Interviewer: What surface does the binder cover on this target, an ankyrin from Bacteroidota?

The target sequence is MEESRLTRIELLAGDGHLEELMKLFESGYSQLELDVALENAIAYSQIKTAEYLLSLGANIANHNYQGAYYAVYHNEGLEGLKFAITNGVDINVNNGMLLNTSIVTGTNTKSVELVKWLLDNGANPRLLTKESLKLIDDFGTSELKSLIKNAT

The starting design, a 94-residue minibinder, is MEFEFILKLLAALLRILREVKDFDERYDKIKELVDELNEDPFFREFFDDITATRDDDDDDDTIVVVMRSPRGPIVFRIDKDGNMIVFNRRPRRR

Backbone model:
């Protein structure tokens, strides 16, 4: 099955195939291609690829910070999340989007790694929504519950 | 607002997975949730559709929920033990 050029770029970026991506871009690229590639590189913690894309002018804020948002959906995204924050993404963007999303991941995976890093680096626990607090109550591990209790 | 909807969906999925252990019953309840969302005008304001499929051909008992929007899909893969993986571009089959 043939995949679109954009889908191929996204997969190369997310899988960290930097040399192939660079070769593909030798014949040209669009801003959309840069931005979407950066989103997936961040989402899957492909830091060297993300650095390359930023150097070409990729916009880390594309689709309302979708790269950072995707990075907190799963446990592979922590280094991509750190990269995004280091490169200027506000840790409290969109009323705590990153922290609230990390509660979902923390509850689902039973790992507090993302939640703890965010709280330790300035994520505001007052931005936790009623839905996030209920999810912690209903399904959170003891570790997650304790972490949130100690932060508030 | 879009991520708050995803949070609510994930909470509903987690409740089903925690309360129901039978694969066929899990699928039926997830399908019912998915069908309700597809008919909800408020859901359709933000998303193009949501689908649930099952794969039990190789005794792997997998449920895949795909929620599509103009900005791309969000995929929820649920294995036979009720472990859910969430990702933003559906990988090719493994």
């Amino acid at each position: 099955m043939e995949e679109s050029r954009l889908t191929r770029i996204e997969l190369l970026a997310g899988d960290g195939h930097l040399e192939e991506l660079m070769k593909l871009f030798e014949s040209g690229y669009s801003q959309l291609e840069l931005d979407v590639a950066l989103e997936n590189a961040i989402a899957y913690s492909q830091i060297k690829t993300a650095e390359y894309l930023l150097s070409l002018g990729a916009n880390i804020a594309n689709h309302n910070y979708q790269g950072a948002y995707y990075a907190v959906y799963h446990n592979e995204g922590l280094e991509g999340l750190k990269f995004a924050i280091t490169n200027g993404v506000d840790i409290n963007v969109n009323n705590g989007m990153l922290l609230n999303t990390s509660i979902v991941t923390g509850t689902n995976t039973k790992s507090v790694e993302l939640v703890k890093w965010l709280l330790d680096n300035g994520a505001n626990p007052r931005l936790l929504t009623k839905e996030s607090l209920k999810l912690i109550d209903d399904f959170g591990t003891s570790e997650l519950k304790s972490l949130i209790k100690n932060a508030t | 607002m879009e991520f708050e909807f995803i949070l609510k969906l994930l909470a509903a999925l987690l409740r089903i997975l925690r309360e129901v252990k039978d694969f066929d019953e899990r699928y039926d309840k997830i399908k019912e949730l998915v069908d309700e969302l597809n008919e909800d005008p408020f859901f359709r304001e933000f998303f193009d559709d949501i689908t649930a499929t099952r794969d039990d051909d190789d005794d792997d008992d997998t449920i895949v929920v795909v929620m599509r929007s103009p900005r791309g899909p969000i995929v929820f893969r649920i294995d036979k033990d009720g472990n859910m993986i969430v990702f933003n571009r559906r990988p090719r089959r493994r």

Designer: It covers a mostly helical face, with tyrosines in the middle, a largely nonpolar stretch from Val104 to Phe139, and acidic residues at the edges. The binder meets it with its first helix, a strand and nearby loops. All the structures and binding effects here are computed, so however plausible they sound, none is a measurement.

Interviewer: Each design is compared with the parent sequence, the best one so far. What happens with the binder swaps I6R and L14E?

Designer: Predicted binding is reduced. In the first helix, Ile6 lies against the target's Tyr73 and Leu14 against its Phe139. The pose shifts, with Arg6 hydrogen-bonding to target Gln66 and Glu14 meeting Val104 and Asn108. Putting charges on nonpolar contacts is probably costly, though the two effects can't be separated.

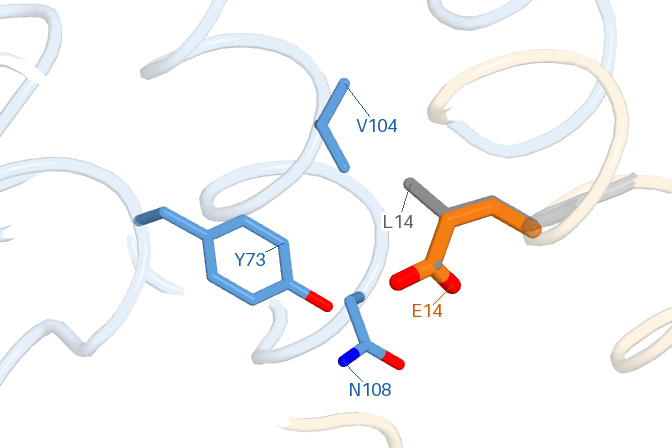
L14E near target Tyr73, Val104 and Asn108, with the old binder laid onto the new pose, the old side chain gray, the new one orange and target residues blue. Dashes in these pictures mark polar contacts in a single prediction; a bond that most other predictions lack is treated as absent in the text.

Interviewer: And L14M alone?

Designer: The predicted effect is negative. Methionine keeps leucine's contact with the target's Phe139 and also reaches Thr107 and Asn108, so the contacts don't explain the loss.

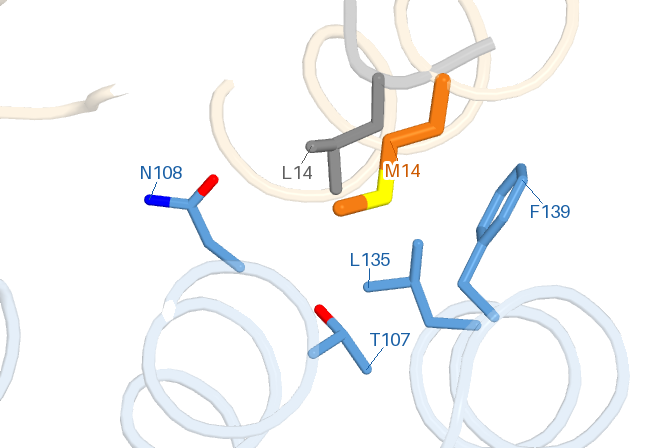
L14M with target Thr107, Asn108, Leu135 and Phe139.

Interviewer: What about A11W with R89H?

Designer: Predicted binding is sharply reduced, and no reliable pose emerges. Binder Ala11 only grazes the target's Leu135 and Phe139, while Arg89, in a loop, forms a salt bridge with target Glu10. Tryptophan may be too bulky, and histidine is short and mostly uncharged, but either swap could be responsible.

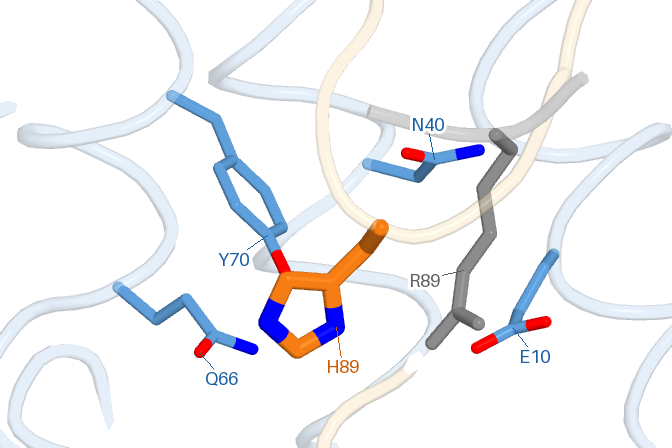
R89H laid onto the earlier design's pose, with target Glu10, Asn40, Gln66 and Tyr70.

Interviewer: How do R18N and N88P fare?

Designer: Predicted binding is improved, and this becomes the parent sequence. Binder Asn18 keeps the contact with target Phe139 without placing a positive charge near Lys110, as arginine does. In the strand, Asn88 hydrogen-bonds to the target's Asn40 and Tyr44. Pro88 instead makes a backbone hydrogen bond to Tyr44 and rests against Tyr44, Tyr70 and His74. Less repulsion and a rigid ring among aromatics could both help.

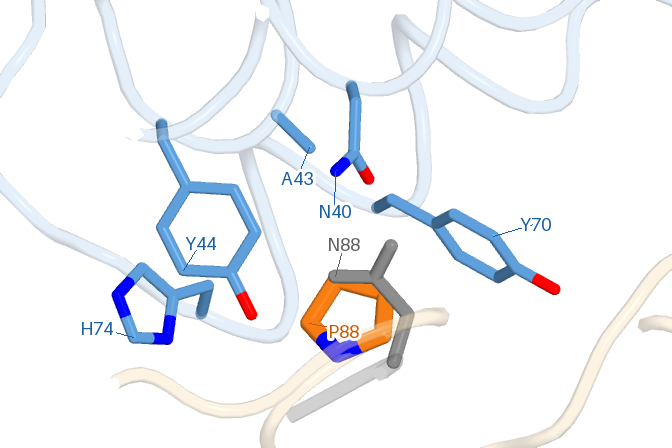
N88P with target Asn40, Ala43, Tyr44, Tyr70 and His74.

Interviewer: What do E2T and L10R do?

Designer: They are predicted to destabilize the complex greatly, leaving no trustworthy pose. Binder Glu2 hydrogen-bonds to the target's Tyr69, and Leu10 sits against its Tyr73 and Val104. Burying arginine there seems unfavorable, but losing the glutamate may matter too.

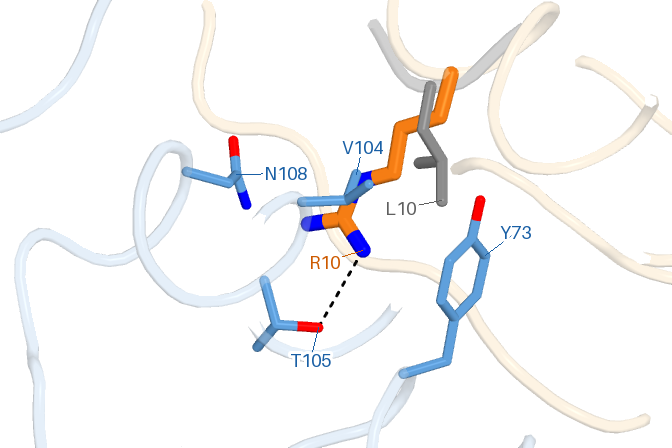
L10R with target Tyr73, Val104, Thr105 and Asn108.

Interviewer: And A11I?

Designer: This design is superior by the score, so the swap is kept. Where the binder's alanine just brushes target Leu135, isoleucine presses against Val104, Glu131 and Leu135. It probably fills spare room beside the helix. The earlier tryptophan design suggests a size limit, though it carries a second swap.

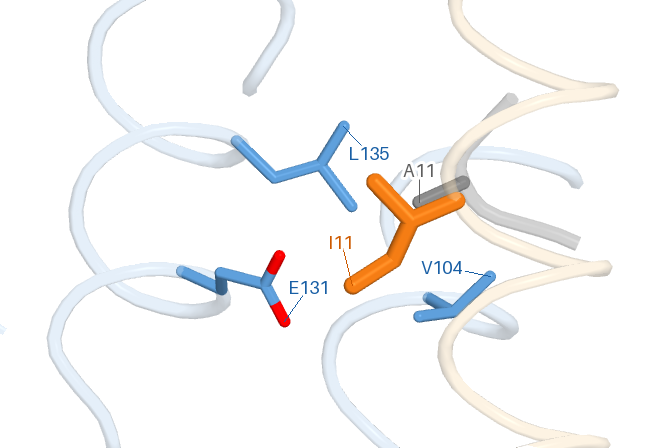
A11I with target Val104, Glu131 and Leu135.

Interviewer: What comes of R89L?

Designer: Predicted binding is reduced. In this parent sequence, binder Arg89 forms salt bridges with the target's Glu10 and Glu39. Leucine touches Glu39, Asn40 and Tyr70 but can make neither bridge. This acidic patch appears to want a positive charge, which would also fit the histidine design.

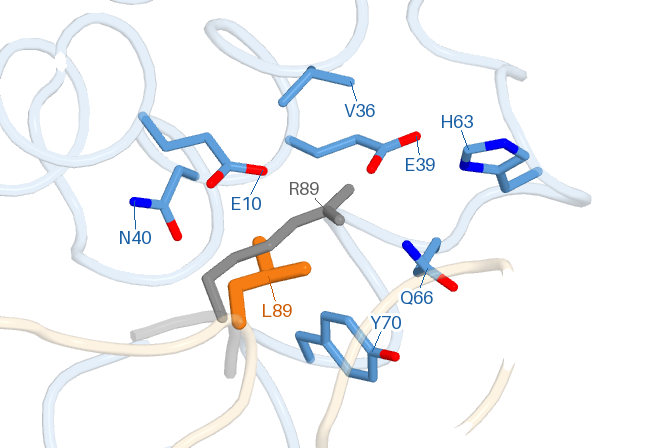
R89L with target Glu10, Val36, Glu39, Asn40, His63, Gln66 and Tyr70.

Interviewer: How about L10M with F43Y?

Designer: The predicted effect is positive, and both swaps carry forward. Binder Met10 touches the target's Tyr73 and Val104, as leucine does, and loop position 43 has no lasting target contact with either side chain. Binder Ile74 gains contact with Tyr73. Flexible methionine may settle in better, but the contacts don't show which swap helps.

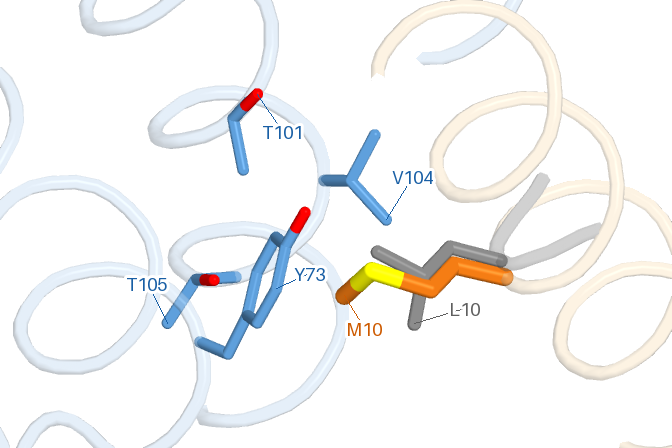
L10M with target Tyr73, Thr101, Val104 and Thr105.

Interviewer: What does R71V do?

Designer: Predicted binding is essentially unchanged, so the parent sequence stays. In this binder loop, valine keeps arginine's contact with target His63 and its backbone hydrogen bonds to Gln66 and Tyr70. Those bonds don't use the binder's side chain, which may explain the tolerance.

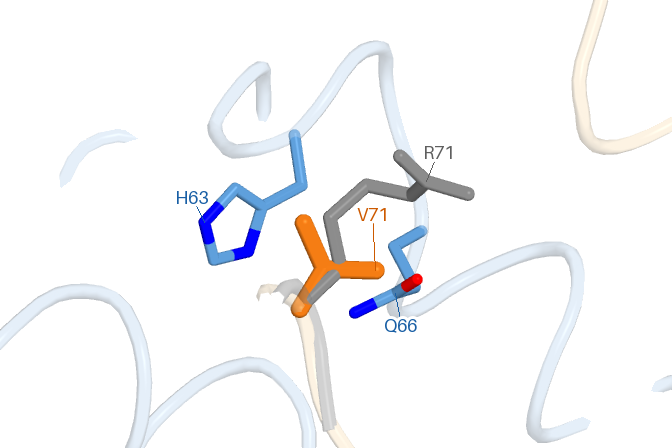
R71V with target His63 and Gln66.

Interviewer: And E19A together with I74P?

Designer: The pair is predicted to destabilize the complex. Binder Ala19 loses glutamate's contact with target Phe139. Ile74, in a strand, lies against the target's Tyr70 and Tyr73, whereas proline hardly reaches Tyr73. Proline also lacks a backbone NH and may disturb the strand, but either loss could count.

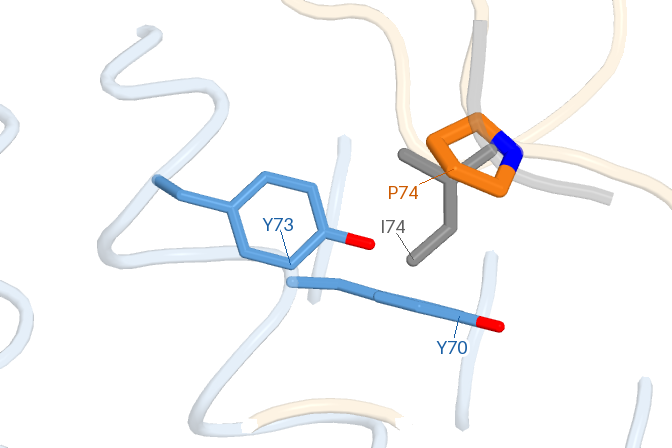
I74P with target Tyr70 and Tyr73.

Interviewer: What about R90K?

Designer: The predicted effect is neutral. The binder's arginine only skims target Leu11 and Tyr44, and lysine skims those and Glu10. A swap that keeps the charge at such a peripheral position has little to disturb.

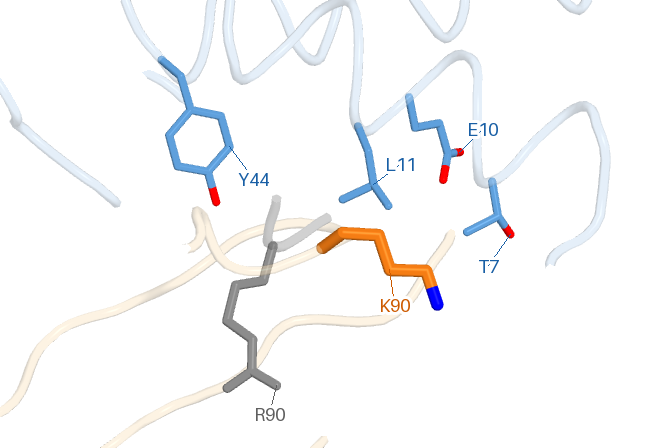
R90K with target Thr7, Glu10, Leu11 and Tyr44.

Interviewer: How do F3L and P91A compare?

Designer: They are about level with the parent sequence by the score, and aren't adopted. Binder Leu3 keeps phenylalanine's contacts with target Asn64 and Tyr69 but loses Gln66, and Ala91 touches target Tyr44 as proline does. Smaller nonpolar groups seem adequate here.

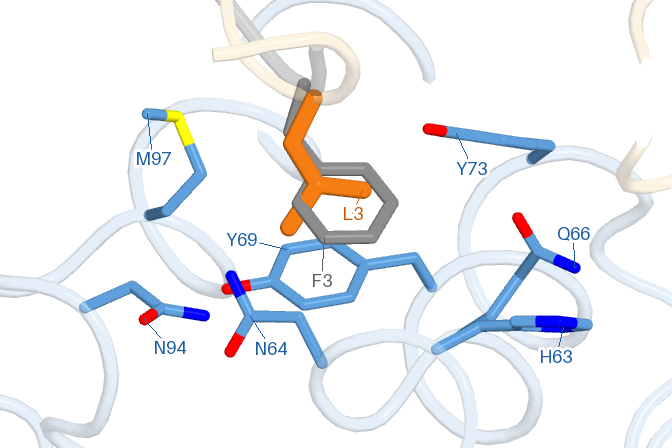
F3L with target His63, Asn64, Gln66, Tyr69, Tyr73, Asn94 and Met97.

Interviewer: What happens with P88F?

Designer: Predicted binding is reduced. Phenylalanine keeps proline's backbone bond to target Tyr44 and its contacts with Tyr70 and His74, adding contacts with Tyr44 and Tyr73. However, binder Phe87 loses target His74, and binder Arg89 loses Asn40. The larger ring may displace its neighbors.

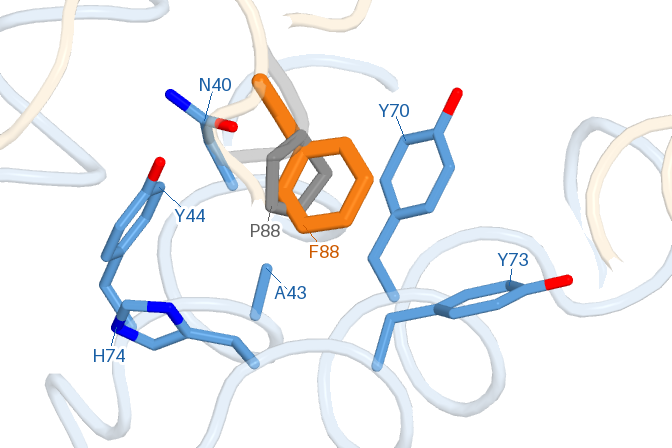
P88F with target Asn40, Ala43, Tyr44, Tyr70, Tyr73 and His74.

Interviewer: And R15Y with I74P?

Designer: That design is inferior by the score. Binder Tyr15 trades arginine's salt bridge to target Asp138 for a hydrogen bond, keeping Phe139 and adding Leu135. Pro74 has no stable target contact, so isoleucine's hold on Tyr70 and Tyr73 is gone. Both designs with Pro74 lose ground, which makes it suspect, though it never appears alone.

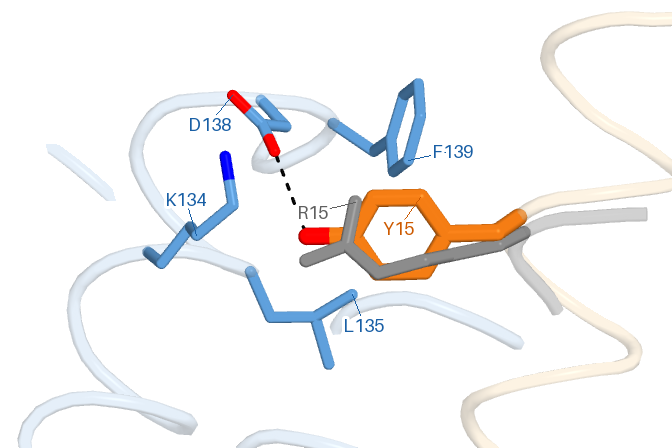
R15Y with target Lys134, Leu135, Asp138 and Phe139.

Interviewer: What does R71N give?

Designer: Predicted binding is about the same. The binder's asparagine touches and hydrogen-bonds to target His63, while the backbone bonds to Gln66 and Tyr70 disappear. So even those bonds seem replaceable.

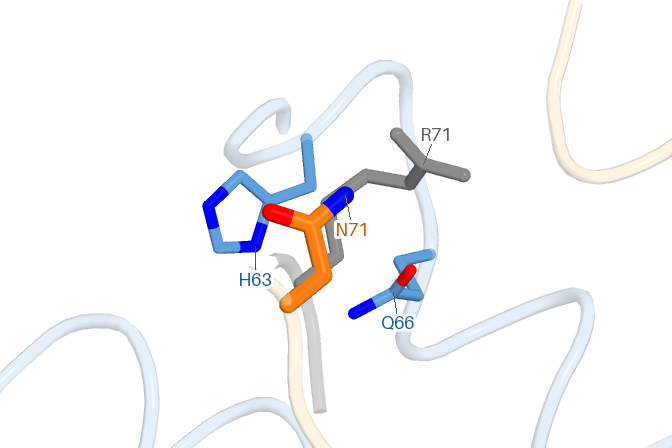
R71N with target His63 and Gln66.

Interviewer: And P88I?

Designer: The predicted effect is negative. Isoleucine keeps the backbone bond to target Tyr44 and the contact with Tyr70, but loses His74. Since phenylalanine also falls short, proline's compact shape or fixed backbone probably matters more than nonpolar bulk.

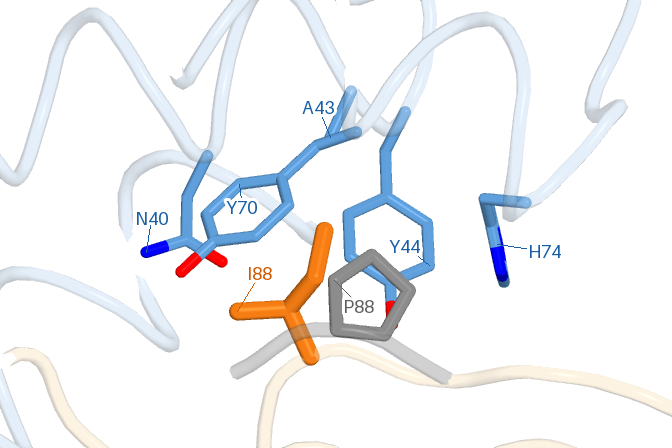
P88I with target Asn40, Ala43, Tyr44, Tyr70 and His74.

Interviewer: Which design is best overall?

Designer: The one carrying L10M, A11I, R18N, F43Y and N88P. Its predicted binding is greatly improved over the start, and its interface is modelled with confidence.

Its sequence is MEFEFILKLMIALLRILNEVKDFDERYDKIKELVDELNEDPFYREFFDDITATRDDDDDDDTIVVVMRSPRGPIVFRIDKDGNMIVFPRRPRRR

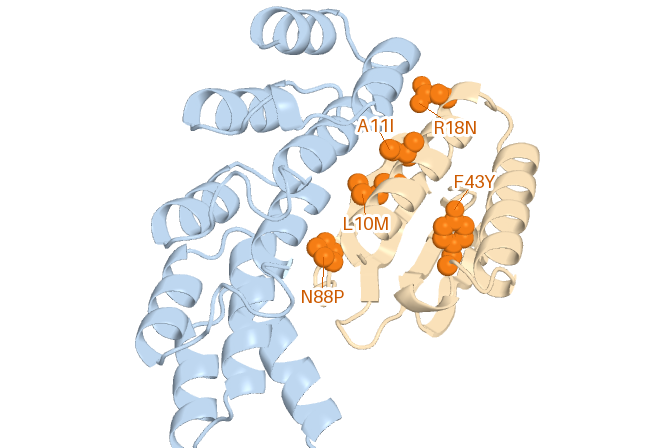
The whole final complex, with the target pale blue, the binder pale orange and the side chains that differ from the start as orange spheres.

Interviewer: So what does this target want from a binder?

Designer: The predictions favor a nonpolar helix face, with binder Leu7, Met10, Ile11 and Leu14 covering the target's surface from Tyr73 through Val104 to Leu135. Isoleucine over alanine at position 11 is the clearest single gain. Against the target's Tyr44, Tyr70, Tyr73 and His74, they favor proline at binder position 88 and probably isoleucine at 74.

At the edges they favor matched charges: binder Arg89 beside target Glu10 and Glu39, probably Arg15 beside Asp138, and perhaps a neutral position 18 near Lys110. Binder positions 3, 71, 90 and 91 tolerate the swaps tried.

The predictions argue against methionine at binder position 14, leucine at 89, and phenylalanine or isoleucine at 88. With less certainty, because the swaps come in pairs, they also disfavor charges at 6, 10 or 14, tryptophan at 11 and proline at 74.